Designing a minibinder against an RNA-binding protein from Euryarchaeota

The target is an RNA-binding protein from Euryarchaeota, or possibly one domain of it: MAGLPVHSVNWTVLASGVAHIERISAALAWLGGAPEQVTVEKTRSFHRSPMHIVSVRLDKRGAARAGVIRLGEDLLSELRVELAARIDEDNVLHVRLDLSSLVSGRIASSVSSAADDVVKGRIKLEVYPGSTPVEVADSLLASAAVDARDQGMPPAPE

The starting design is a minibinder of 66 residues: VTKQDYMAVEIMADWLFLLVADFRKAVREGSSLGEVRKELDKVVGQAKDIRGQLIFMEEEERKENQ

Computed backbone of the complex, before any changes:
């Protein structure tokens, strides 16, 4: 039986050297429901050194579907607004979450333009012939919002 | 220059994509010129940061080849 048409979900934080990497890692573990899929990688920045890429990748369809539902009814309904502007040519739906809220156990859209307070999300859609990416995303988000309400998502923090 | 350096640039580019979306929305909705310009300034600022990061990576690559 086919589930939600999502191929993968990836959440990433590009963290400066003074950021609380362990707290960010824990927040992404909670967000994704897959703590073993959290990675921390070092990189370099002309502004600050060191810099880290903290990610959680949900690359299996079952995990990706659950990861979308975990976002909760409120965010999932909000994401349906202006979908065409947030879906790229590779059928990826782009999402911005507020990092400070996430660390505090809340899932909320980012209202900040500051790059260091953002969790960047990529939801790779499964778009088959006969449908558009916007139609798939809209239906996906609507169905996931119902599932999230029925399952009591997002889960309690921790 | 590492795979992680390129991953960082990709994340910055994804952020730019959404900033452009914000700017396009402000234009489409007929927001004040002040608001439209503020949205464009965010796009320009992020593009400059990406360029700075790429220049830094080019310099590091040159050092690695010496």
């Amino acid at each position: 039986m086919a589930g939600l048409p999502v191929h993968s979900v990836n959440w990433t934080v590009l963290a400066s050297g003074v950021a609380h990497i362990e707290r960010i890692s824990a927040a992404l573990a909670w967000l994704g429901g897959a703590p073993e899929q959290v990675t921390v990688e070092k990189t370099r920045s002309f502004h600050r050194s060191p810099m880290h890429i903290v990610s959680v990748r949900l690359d299996k369809r079952g995990a990706a579907r659950a990861g979308v539902i975990r976002l909760g009814e409120d965010l999932l309904s909000e994401l349906r607004v202006e979908l065409a502007a947030r879906i790229d040519e590779d059928n990826v739906l782009h999402v911005r979450l507020d990092l400070s809220s996430l660390v505090s156990g809340r899932i909320a859209s980012s209202v900040s333009s500051a790059a260091d307070d953002v969790v960047k999300g990529r939801i790779k859609l499964e778009v088959y012939p006969g449908s558009t990416p916007v139609e798939v995303a809209d239906s996906l988000l609507a169905s996931a919002a119902v599932d999230a309400r029925d399952q009591g998502m997002p889960p309690a923090p921790e | 220059v590492t795979k992680q350096d390129y991953m960082a640039v990709e994340i910055m580019a994804d952020w730019l994509f959404l900033l452009v979306a914000d700017f396009r929305k402000a234009v489409r909705e007929g927001s004040s010129l002040g608001e439209v310009r503020k949205e464009l300034d965010k796009v320009v600022g992020q593009a400059k940061d990406i360029r700075g990061q790429l220049i830094f990576m080019e310099e590091e690559e040159r050092k690695e080849n010496q």

All structures and effects on binding described here are inferred by computation, not measured.

The first mutant swaps G to R at position 45 of the binder, and predicted binding is essentially unchanged. Neither residue makes a lasting contact with the target from this spot on helix 2, so the added charge appears to have no partner. The binder's K25 loses its salt bridge to the target's E82 at no evident cost. The starting design remains the running best.

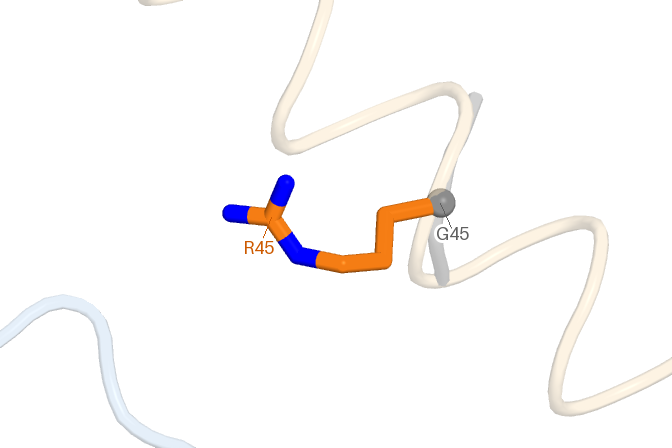
G to R at position 45, with the old side chain gray and the new one orange; target residues, blue in close-ups, are too distant to appear here. Each close-up shows one of several predicted models, with close polar atoms joined by dashes; a bond that most other predictions lack is treated as absent in the text.

Swapping E to N at position 60 also leaves predicted binding about the same. The glutamate, on helix 2, lies against the target's R44 and forms a salt bridge with it, whereas the shorter, neutral asparagine makes no stable contact. This bridge seems dispensable, as does that of binder K25, which disappears again.

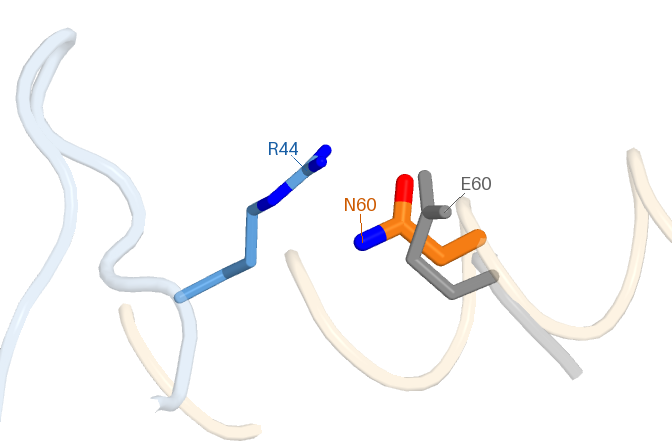
E to N at position 60, beside the target's R44.

With E to R at position 10, on helix 1, predicted binding hardly moves. The glutamate only grazes the target's R122, and the arginine finds no steady partner, so the position probably lies too far out for a charge reversal to matter.

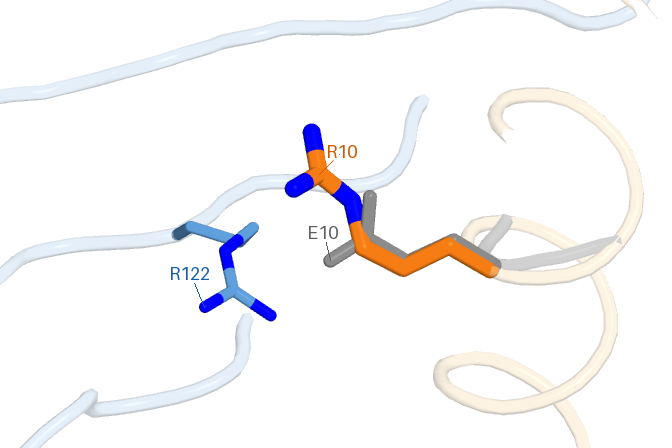
E to R at position 10, with the target's R122.

The next mutant carries F to V at position 17, and predicted binding is greatly reduced. The phenylalanine reaches from helix 1 to rest against the target's R86, D88 and H94. With valine, the binder cannot be placed reliably on the target. A short, branched side chain presumably cannot cover the surface that the broad ring does.

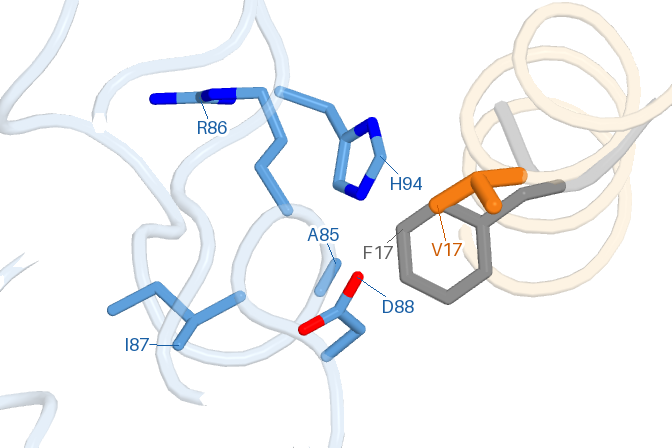
F to V at position 17, among the target's A85, R86, I87, D88 and H94.

Changing A to K at position 21 sharply reduces predicted binding too. The alanine, one helical turn from binder F17, sits against the target's A85. The mutant has no trustworthy bound model, but a long, positive lysine may both crowd this spot and repel the target's nearby R86.

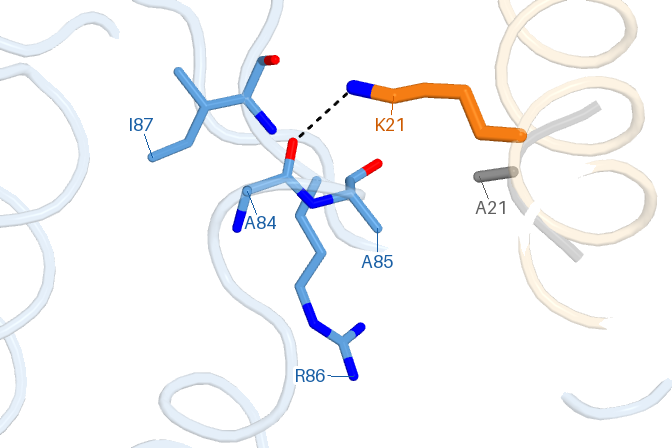
A to K at position 21, near the target's A84, A85, R86 and I87.

For D to N at position 5, predicted binding is reduced. Early in helix 1, the aspartate hydrogen-bonds to the target's T43 and forms a salt bridge with its R44. The similarly shaped asparagine keeps only the hydrogen bond, which points to the missing charge as the cause. Binder K25 also loses its bridge, but that was harmless before.

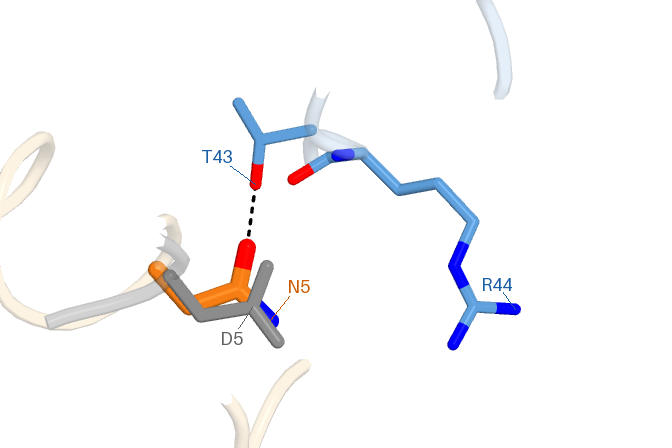
D to N at position 5, with the target's T43 and R44.

A double mutant combines L to F at position 18 with E to D at position 64, and predicted binding falls. On helix 1, the leucine touches the target's R86, H94, R96 and K120; phenylalanine trades K120 for the target's V95. Near the end of helix 2, position 64 gives up a faint contact with the target's R44. A bulky ring may suit the basic patch around position 18 poorly, but neither swap is tested alone.

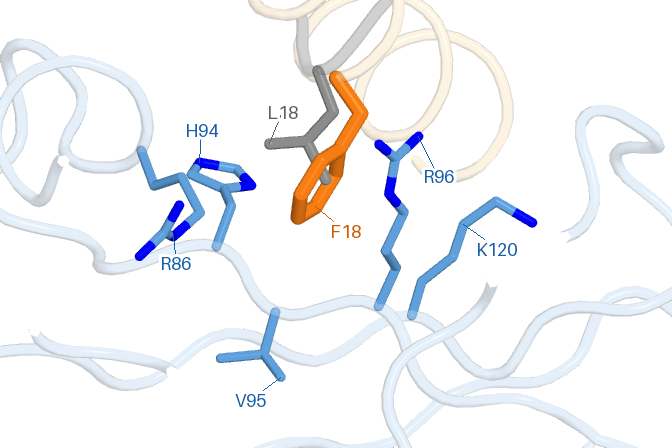
L to F at position 18, facing the target's R86, H94, V95, R96 and K120.

Pairing D to S at position 22 with E to D at position 60 reduces predicted binding by a wide margin. In the running best, D22 on helix 1 forms a salt bridge with the target's R96, and E60 with the target's R44. How the mutant would sit is uncertain. Since position 60 tolerated asparagine, suspicion falls on the charge removed at position 22, without proof.

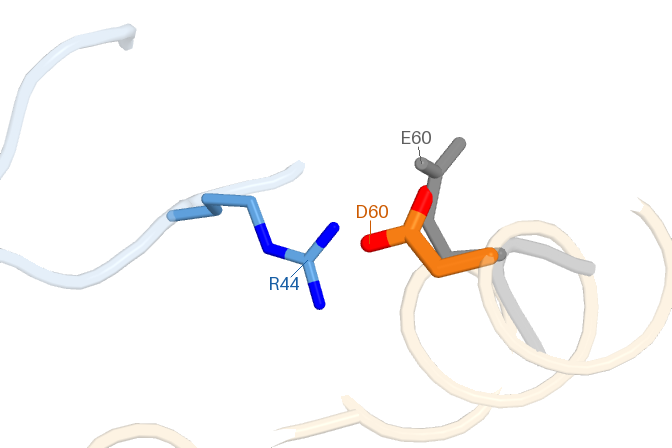
E to D at position 60, laid onto the earlier design's pose beside the target's R44.

When D to E at position 5 accompanies F to L at position 17, predicted binding is reduced. The longer glutamate keeps the charge but only brushes the target's T43 and R44. The leucine still reaches the target's H94 but not its R86 or D88, and binder I11 parts from the target's I53. Either swap could be responsible, as each preserves chemical character while losing contacts.

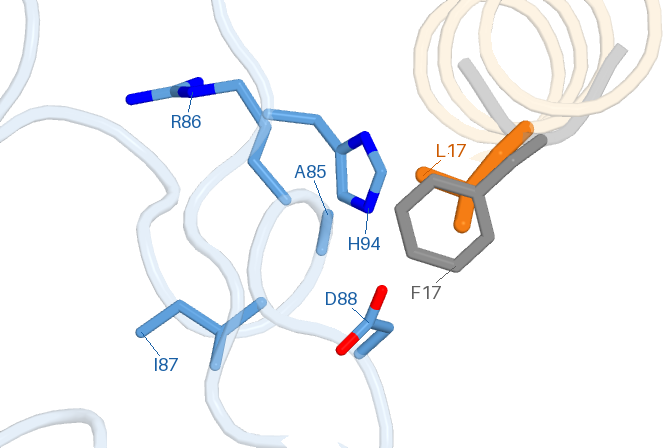
F to L at position 17, with the target's A85, R86, I87, D88 and H94.

Swapping G to N at position 52 improves predicted binding. The glycine, on helix 2, scarcely reaches F46 in a loop of the target, while asparagine supplies a side chain that lies against the ring. This added contact plausibly explains the gain, and replacing a flexible glycine may also steady the helix. Although binder K25 again loses its bridge, this mutant becomes the running best.

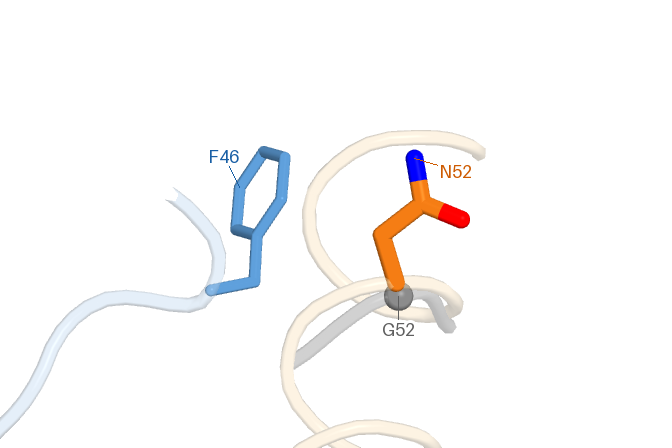
G to N at position 52, next to the target's F46.

On this new background, F to M at position 17 reduces predicted binding. Like leucine, methionine retains the target's H94 and lets go of its R86 and D88. A contact gained between binder W15 and the target's A115 does not make up the difference. Position 17 appears to need the breadth of a flat ring as well as hydrophobicity, and the phenylalanine stays.

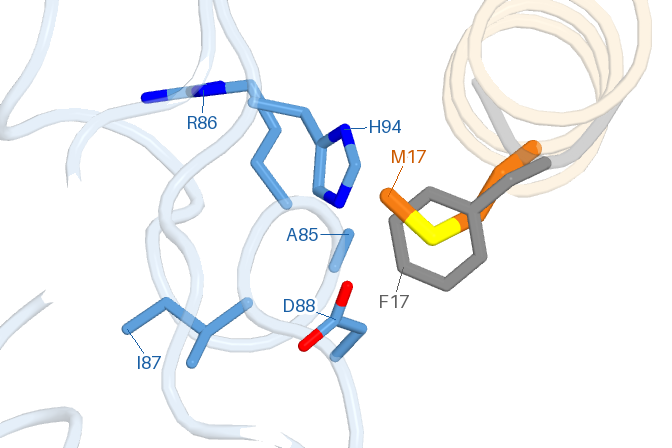
F to M at position 17, among the target's A85, R86, I87, D88 and H94.

With W to L at position 15, predicted binding is improved. In the running best, this helix 1 tryptophan lies against the target's R96 and V118. Leucine keeps R96 and exchanges V118 for the target's A115, while binder L19 now meets the target's S113. The smaller side chain may let the helix settle more closely against this loop. The swap joins N52 in the running best.

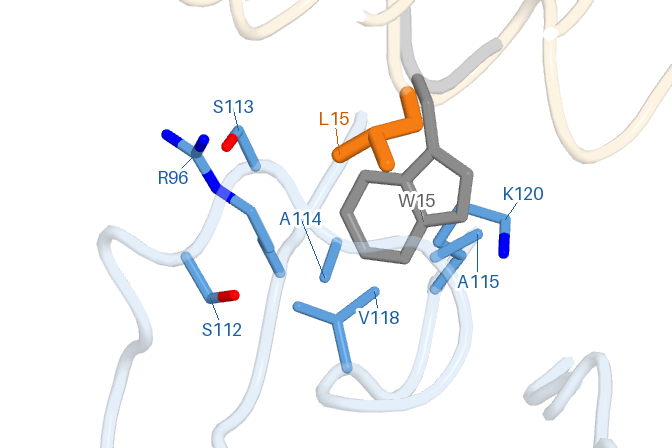
W to L at position 15, with the target's R96, S112 to A115, V118 and K120.

The mutant with A to L at position 8 shows no appreciable change in predicted binding. From helix 1, alanine lightly touches the target's L14, T43, M51 and I53, and leucine makes fuller contact with all but I53. The contacts do not explain why this brings no benefit. The swap is not kept.

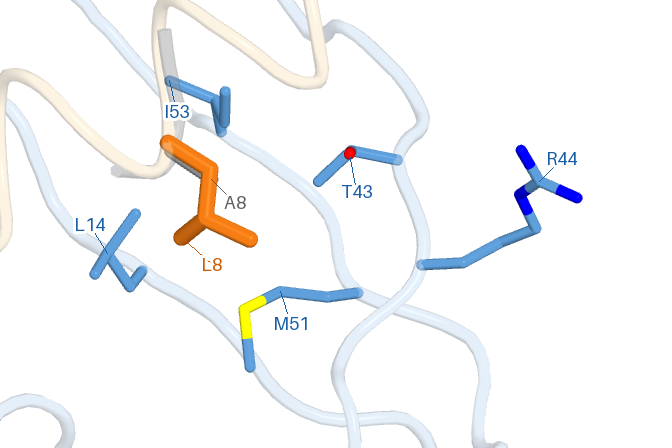
A to L at position 8, near the target's L14, T43, R44, M51 and I53.

Combining L to N at position 18 with F to G at position 56 reduces predicted binding. The asparagine stays against the target's R96 and hydrogen-bonds to its K120, but gives up the target's R86, H94 and V95. On helix 2, the phenylalanine spans the target's R44, S45, F46 and R48, whereas glycine only skims F46, and binder D49 loses touch with that ring too. Removing so much surface could well be costly, although the two effects cannot be separated.

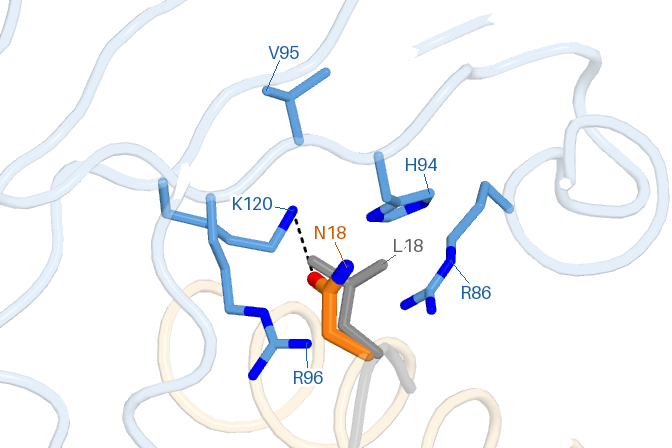
L to N at position 18, facing the target's R86, H94, V95, R96 and K120.

Next come L to D at position 18 and L to I at position 19, which together improve predicted binding. Where leucine offered only nonpolar contact, aspartate forms salt bridges with the target's R96 and K120 and a backbone hydrogen bond with its R86. Isoleucine touches the target's S113, as its predecessor did. Binder D14 and A21 also gain contact with the target's R122 and R86, respectively. Matching an acid to this basic patch is the likeliest explanation, though the credit belongs to the pair. Both swaps enter the running best.

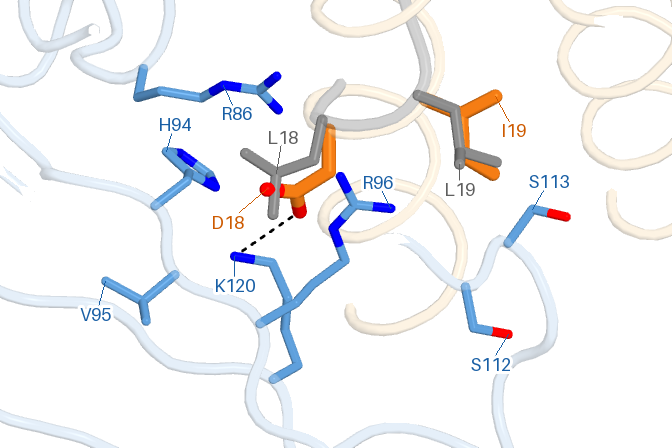
L to D at position 18 and L to I at position 19, with the target's R86, H94, V95, R96, S112, S113 and K120.

For D to P at position 14 together with F to H at position 56, predicted binding is greatly reduced. Proline still touches the target's R122 but loses the salt bridge to it and the contact with the target's K120. Histidine meets only the target's H47, leaving the surface that phenylalanine covered. Binder Q4 and D5 also lose their polar links to the target's E41, T43 and R44. Proline lacks the backbone hydrogen that a helix needs and may distort helix 1, but either swap could contribute.

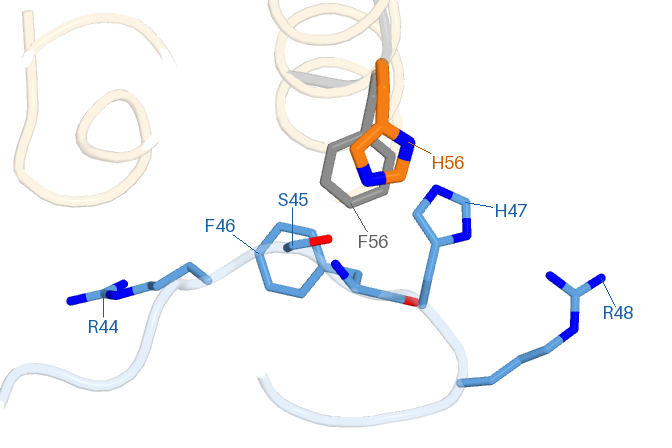
F to H at position 56, beside the target's R44, S45, F46, H47 and R48.

A mutant bearing I to M at position 11 and E to R at position 60 leaves predicted binding much as it was. On helix 1, methionine keeps the target's T12 and L14 and reaches its K120 in place of I53. Arginine forfeits the salt bridges to the target's R44 and R48 and just grazes its T43. Binder D5 loses its bridge to R44 as well, so that bridge is not always essential. New contacts from binder M7 and A8 to the target's E41 and I53 may compensate. Neither swap is kept.

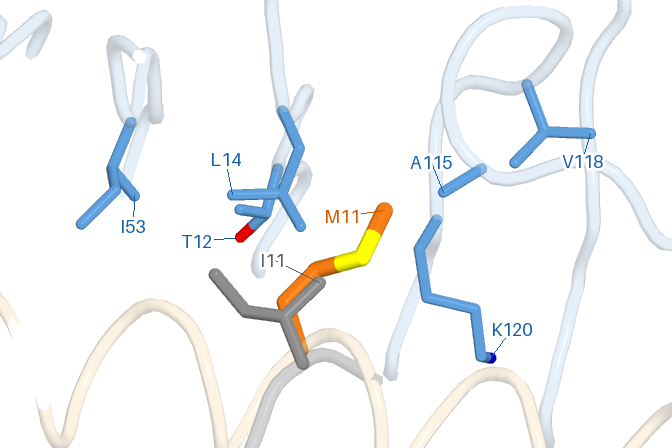
I to M at position 11, with the target's T12, L14, I53, A115, V118 and K120.

Changing K to E at position 42 leaves predicted binding effectively unchanged. Both side chains reach from helix 2 to the target's S113, and glutamate adds a hydrogen bond to it. Such a bond may gain little over those the same groups can make with water. The lysine stays.

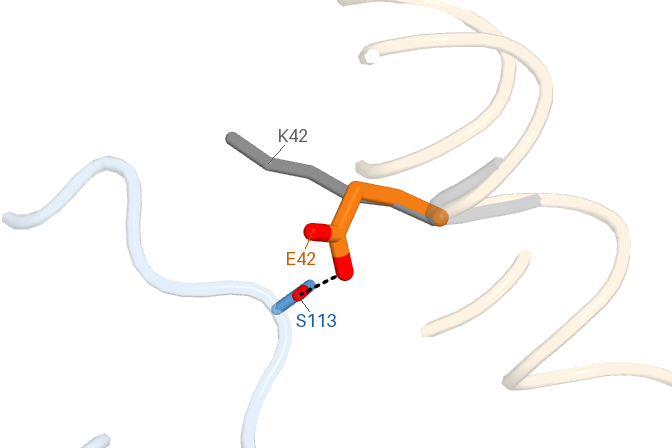
K to E at position 42, next to the target's S113.

The best design overall carries W to L at position 15, L to D at position 18, L to I at position 19 and G to N at position 52. Its predicted binding is greatly improved over the start, and its interface is modelled with confidence.

Its sequence is: VTKQDYMAVEIMADLLFDIVADFRKAVREGSSLGEVRKELDKVVGQAKDIRNQLIFMEEEERKENQ

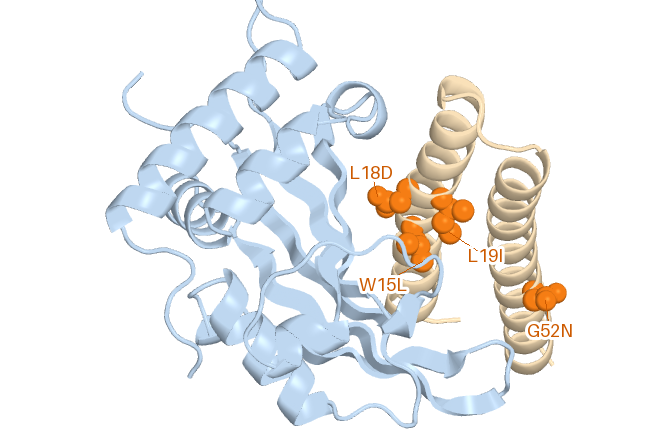
The final complex, with the target pale blue, the binder pale orange and the side chains that differ from the start as orange spheres.

Against this target, the predictions favor a binder that presents acids along helix 1. Binder D14, D18 and D22 meet the basic patch formed by the target's R86, R96, K120 and R122, and aspartate is also preferred at position 5, beside the target's T43 and R44. Among these charges, nonpolar side chains need the appropriate size: phenylalanine at 17, a small residue such as alanine at 21, and leucine in preference to tryptophan at 15. Binder M7 and I11 cover the target's strand surface around L14 and I53, and binder I19 meets the target's S113.

On helix 2, the predictions favor covering the target's F46, with asparagine at position 52 and probably phenylalanine at 56. Changes of charge at binder positions 10, 42, 45 and 60 make little difference. The models argue against replacing the ring at 17 with an aliphatic side chain, placing lysine at 21 or neutralizing position 5. Less certainly, because the evidence comes from double mutants, they also disfavor proline at 14, a ring at 18, loss of the acid at 22, and glycine or histidine at 56.